The target was a LOG family protein from Chloroflexota.

Target sequence: MGRVISVFGANAAVPGSADYEAARDLGRRLAKLGMVVQTGGYGGIMEAASRGAHEAGGHVIGVTCALFEESLALRANHWVQEEIKQPTLRARVVYLVEHCDGIVVMPGGIGTLSELALAWSFMQVGEIRRKPFIAVGGQWQRTLAAFVDANYVAARDLELLTLARTPAEAVRLLQQQLIQVPLTK

Starting binder sequence: DDFDGFDDDINNPESKRYAKILKKFILDAVRSSEGSISREDAEAFLKGDPTAKELLRLFRRVARNVR

Here is the predicted structure of the unmutated complex.
């Protein structure tokens, strides 16, 4: 199945670090299942997931931003096979959460948090369809424990997000949830 | 009986749904934790039919020790 999985994460993770190698392993596992790895196309976790998928013979999409290329001289990492260039950061984030069959969030900073929050909010209100939405690692476990408040986060909304400890667990949960997703569109 | 504006009645569908989600989060966090509660102690606590408030309190405590 050629399902498209958007992977978010820090742009600063370096090759050989635990977070980089976890994202590389995630990309490899997704590609081995015939899934397409889609990222924001730049460095760090985006690069690692792209690399792992490419090394496993998978297709890699990078959704890049013209503003970043003009203002920061950023270019898509060399494992990106298909580049989808968006004019602005806003357009890029919307594309990444909307044009995919599932979302996996690796460790990251403000940009990753904003992507997590946007995907969550869009699914809550129905702006994008419900899809597997998995956050990986202790950072997100700690963040969620601090953030969740039953006065502001309803159970039905909390259910939209799944926590996983590892890439292997995230892929297992993703597969289980995708089997139950209707393909009617 | 809800002191924080959340109805934590065991028969409240919202509370039951919340409790189910938090139990999964707690078990995942315990597996990631180097903290003060063992998996066995966590499982024993969960069998005691804790409220959503008790579960959230435990989740916050366990998550402080997640790396």
């Amino acid at each position: 199945m050629g399902r498209v999985i958007s992977v978010f994460g820090a742009n600063a993770a370096v090759p050989g670090s635990a977070d980089y190698e976890a994202a590389r392993d995630l990309g490899r596992r997704l590609a081995k299942l015939g899934m397409v790895v889609q990222t924001g196309g730049y460095g760090g976790i985006m690069e690692a997931a792209s690399r792992g998928a490419h090394e496993a013979g998978g297709h890699v999409i990078g959704v890049t931003c013209a503003l970043f290329e003009e203002s920061l001289a950023l270019r898509a990492n060399h494992w990106v096979q298909e580049e989808i260039k968006q004019p602005t950061l806003r357009a890029r984030v919307v594309y990444l959460v909307e044009h995919c069959d599932g979302i996996v969030v690796m460790p990251g900073g403000i940009g990753t948090l904003s992507e997590l929050a946007l995907a969550w909010s869009f699914m809550q209100v129905g702006e994008i369809r419900r899809k597997p939405f998995i956050a990986v690692g202790g950072q997100w476990q700690r963040t969620l424990a601090a953030f969740v408040d039953a006065n502001y986060v309803a159970a039905r909304d909390l259910e939209l997000l799944t926590l996983a400890r590892t890439p292997a667990e995230a892929v297992r949960l993703l597969q289980q949830q995708l089997i139950q997703v209707p393909l009617t569109k | 009986d809800d002191f924080d504006g959340f109805d934590d009645d065991i028969n409240n569908p919202e509370s039951k749904r919340y409790a189910k989600i938090l139990k999964k989060f707690i078990l995942d966090a315990v597996r990631s934790s180097e903290g003060s509660i063992s998996r066995e102690d966590a499982e024993a606590f969960l069998k005691g039919d804790p409220t959503a408030k008790e579960l959230l309190r435990l989740f916050r405590r366990v998550a402080r020790n997640v790396r």

Every gain, loss and lack of change described here was a computational estimate, and the structures were likewise predicted rather than measured.

F25W, in the binder's first helix, was predicted to strengthen binding. Phe25 had rested against the target's Leu144, Leu158 and Leu163, and tryptophan kept these neighbours while also reaching Val148. The larger ring probably covered this hydrophobic patch more fully. This variant became the parent, the design on which further substitutions were made.

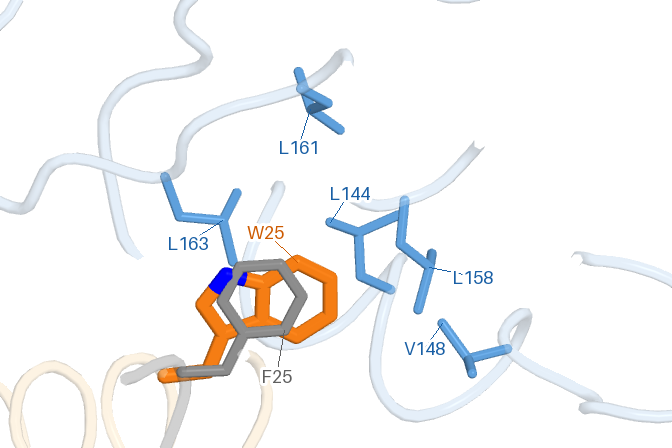
F25W, with the old side chain in gray, the new one in orange, and target residues Leu144, Val148, Leu158, Leu161 and Leu163 in blue. These views use one predicted model apiece and draw its polar contacts as dashes; the text follows the consensus of the predictions, so the two can differ.

With A29V, predicted affinity fell. Ala29, in the first helix, had only grazed the target's Gln141, whereas valine pressed against it. Binder Phe59 meanwhile lost its contact with that glutamine, so the branched side chain may have crowded a useful arrangement. The parent kept alanine.

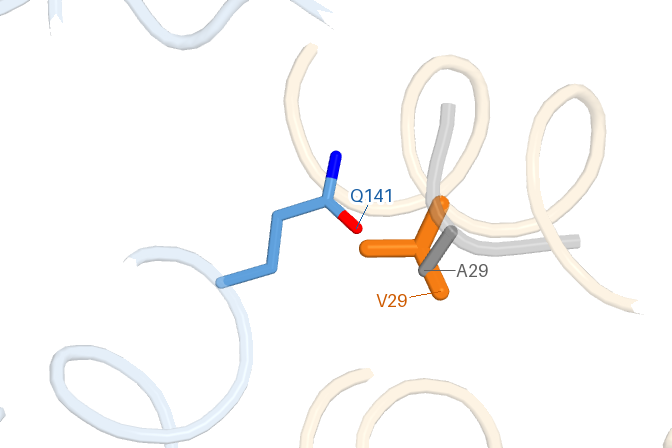
A29V beside the target's Gln141.

I21V left predicted binding about the same. Either side chain at this first-helix position lay against the target's Leu158 and Glu159, suggesting that isoleucine's extra carbon added little. The parent was retained.

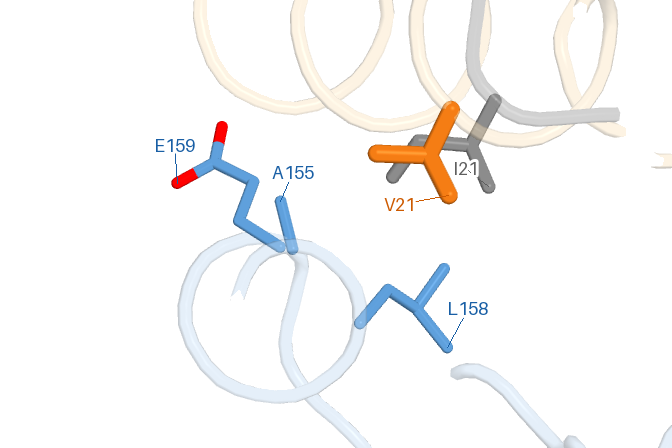
I21V with target residues Ala155, Leu158 and Glu159.

D28E made little difference to predicted affinity. Asp28, also in the first helix, had touched the target's Arg165 while sitting near the negative charge of Glu169. Glutamate formed a hydrogen bond to the Arg165 backbone, but it too placed an acid near Glu169, so any repulsion presumably remained. The substitution was not kept.

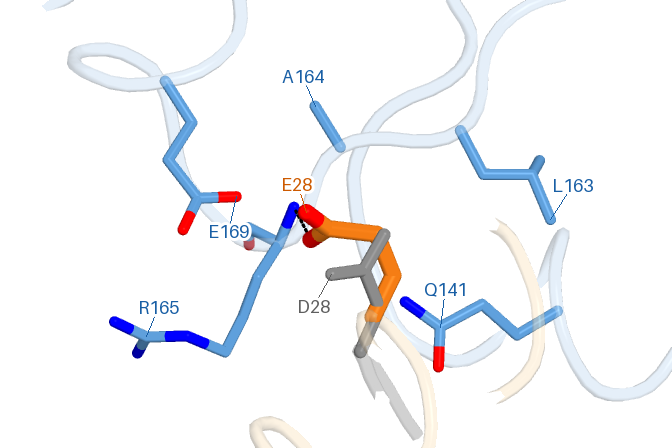
D28E among target residues Gln141, Leu163, Ala164, Arg165 and Glu169.

The variant combining D1L and V66Y was far less likely to bind, by the model. At the binder's N-terminus, Asp1 had brushed the target's Asn151, while Leu1 found no lasting partner, and the adjacent Asp2 lost its backbone hydrogen bond with target Ala150. In the C-terminal loop, Tyr66 preserved valine's contact with target Gly138 and its backbone hydrogen bond to Arg142. It also reached Gly137 and Gln141 and hydrogen-bonded to the Arg165 backbone. Added contacts thus did not guarantee a better design. The loss could not be assigned to either substitution alone, and both were dropped.

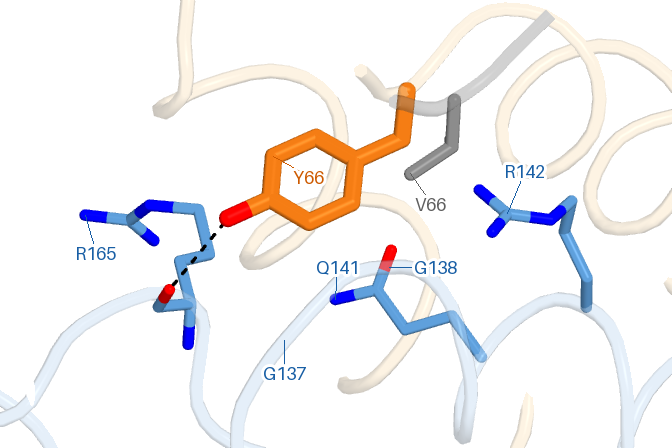
V66Y with target residues Gly137, Gly138, Gln141, Arg142 and Arg165.

V66M was predicted to weaken binding. Methionine retained valine's interactions with the target's Gly138 and Arg142 and extended to Gln141 and Arg165. Elsewhere, binder Ser32 gained contact with target Arg165 while binder Asp28 lost it. These mixed changes did not clearly explain the decline, and Val66 stayed.

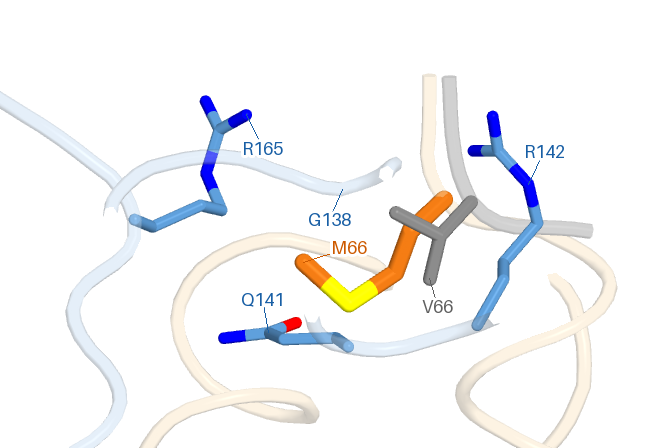
V66M with target residues Gly138, Gln141, Arg142 and Arg165.

Predicted affinity fell sharply with F59Q, in the binder's third helix. The phenylalanine ring had spanned the target's Gln141, Leu144 and Ala145, but glutamine touched only Ala145. A flexible polar side chain was probably a poor replacement for a broad nonpolar face against this target helix. The parent kept Phe59.

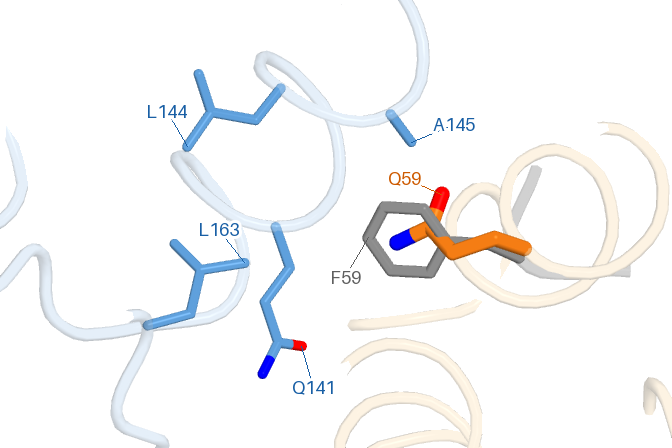
F59Q facing target residues Gln141, Leu144, Ala145 and Leu163.

R17E was predicted to weaken binding greatly. From the first helix, Arg17 had formed a salt bridge with the target's Glu159 and lain along Ala155 and Arg156. Glutamate gave up these interactions and put a negative charge near Glu159. Turning attraction into repulsion was the likely cause, and the variant was set aside.

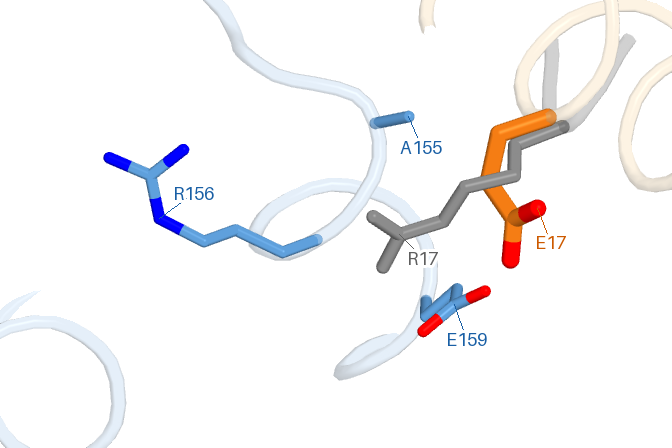
R17E near target residues Ala155, Arg156 and Glu159.

D28V made the design more likely to bind, by the model. Where aspartate had touched the target's Arg165 and sat near Glu169, valine nestled against Leu163, Ala164 and Arg165. Binder Arg31 also gained a salt bridge with target Glu169. Since glutamate at position 28 had changed little, the benefit plausibly came from removing the acid, improving nonpolar packing, or both. This variant became the parent, carrying Trp25 and Val28.

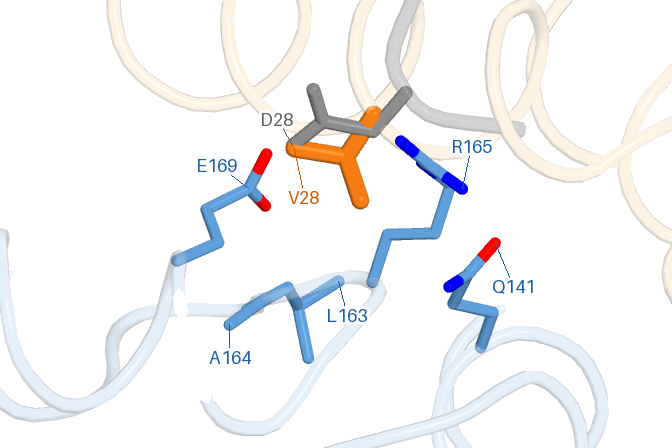
D28V among target residues Gln141, Leu163, Ala164, Arg165 and Glu169.

With F6Y, predicted affinity held roughly steady. In the binder's N-terminal loop, either ring leaned on the target's Ala150, and the added hydroxyl found no evident partner. Phe6 was retained.

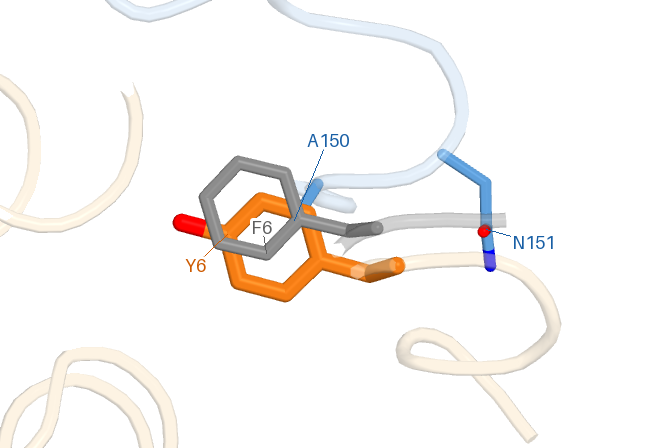
F6Y beside target residues Ala150 and Asn151.

Predicted affinity rose when I21V and R31E were made together in the first helix. Val21 kept isoleucine's contacts with the target's Leu158 and Glu159. Arg31 had formed a salt bridge with target Glu169 but also sat near the positive Arg165, whereas Glu31 lost the bridge and only skimmed Arg165. Because I21V alone had been neutral, relief of repulsion between the arginines was a reasonable explanation, although that test used an earlier parent and R31E was never tried alone. Both substitutions passed into the new parent.

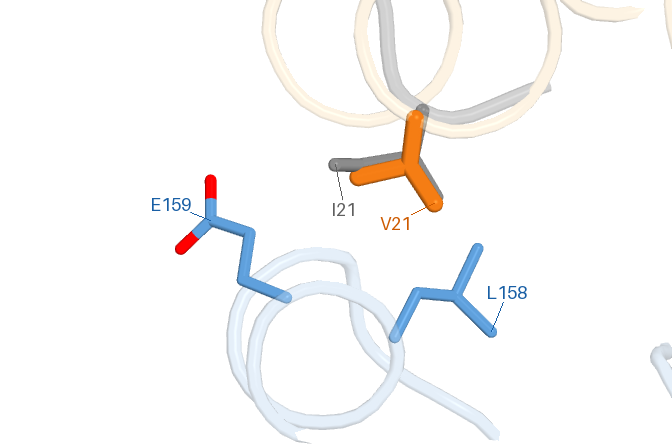
I21V against target residues Leu158 and Glu159.

Together, E31Q and F59V were predicted to weaken binding. Gln31 lay against the target's Arg165 and hydrogen-bonded to it, a closer association than glutamate had made. Val59, however, made only glancing contact with target Ala145, where phenylalanine had covered Gln141, Leu144, Ala145 and Leu163. Loss of the ring was the likelier cause in light of F59Q, but this variant did not separate the two effects. Neither substitution was kept.

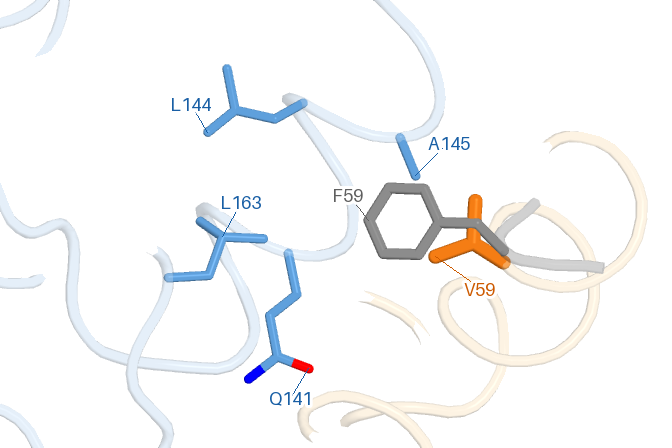
F59V facing target residues Gln141, Leu144, Ala145 and Leu163.

The F59I variant was less likely to bind, by the model. Isoleucine held on to the target's Ala145 but lost the ring's contacts with Gln141, Leu144 and Leu163. Hydrophobic character alone therefore seemed insufficient here, and the reach and flat shape of phenylalanine probably mattered. The parent was unchanged.

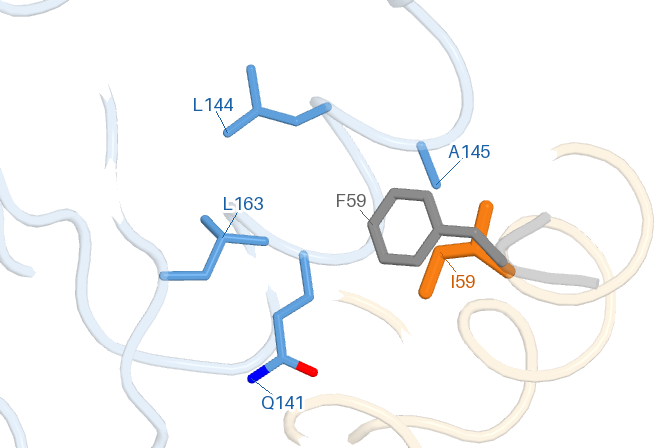
F59I with target residues Gln141, Leu144, Ala145 and Leu163.

D41E had no appreciable effect on predicted binding. At this position in the binder's second helix, neither acid made lasting contact with the target, and the charge was conserved. Asp41 stayed.

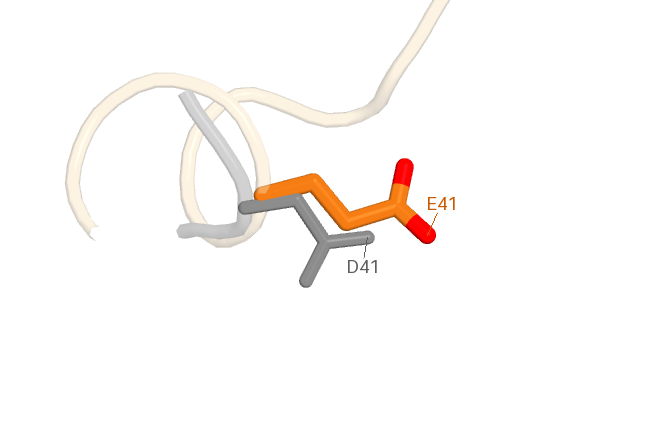
D41E, with no target residue close enough to be drawn.

L56I left the design about as likely to bind, by the model. Both isomers met the target's Val148 from the third helix. Binder Phe59 lost contact with target Leu163, apparently at little cost. The parent kept Leu56.

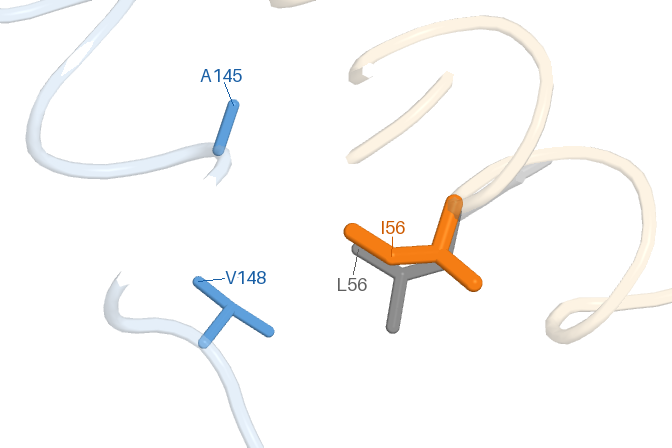
L56I near target residues Ala145 and Val148.

The best design overall carried I21V, F25W, D28V and R31E. Its interface was modelled with confidence, and it was predicted to be far more likely to bind than the starting design.

Final binder sequence: DDFDGFDDDINNPESKRYAKVLKKWILVAVESSEGSISREDAEAFLKGDPTAKELLRLFRRVARNVR

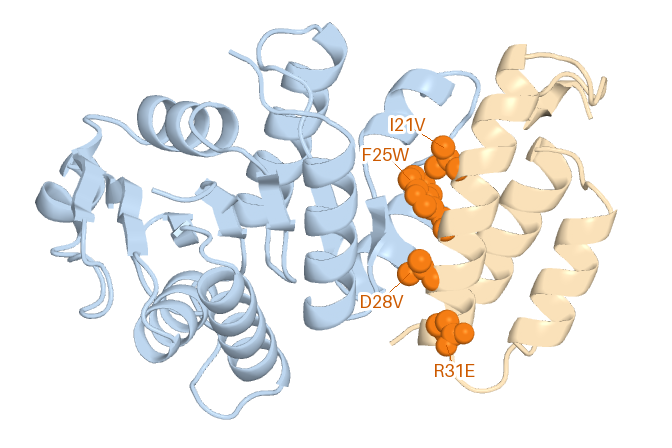
The final complex, with the target in pale blue, the binder in pale orange, and side chains that differ from the start as orange spheres.

The predictions favored a binder with large aromatic side chains at the centre of the interface: Trp25 over the target's Leu144, Val148, Leu158 and Leu163, and Phe59 over Gln141, Leu144, Ala145 and Leu163. Beside them, valine suited binder position 28 better than an acid did. Charge preferences were local, with Arg17 favored opposite the target's Glu159, and glutamate apparently preferable to arginine at binder position 31, near the target's Arg165. Binder Glu14, Tyr18 and Arg60 hydrogen-bonded to the target's backbone, though their importance went untested. Conservative substitutions were tolerated at binder positions 6, 21, 41 and 56.

The predictions argued against an acid at binder position 17, a smaller, nonaromatic side chain at 59, and the bulkier replacements tried for Ala29 and Val66, even when these touched more of the target.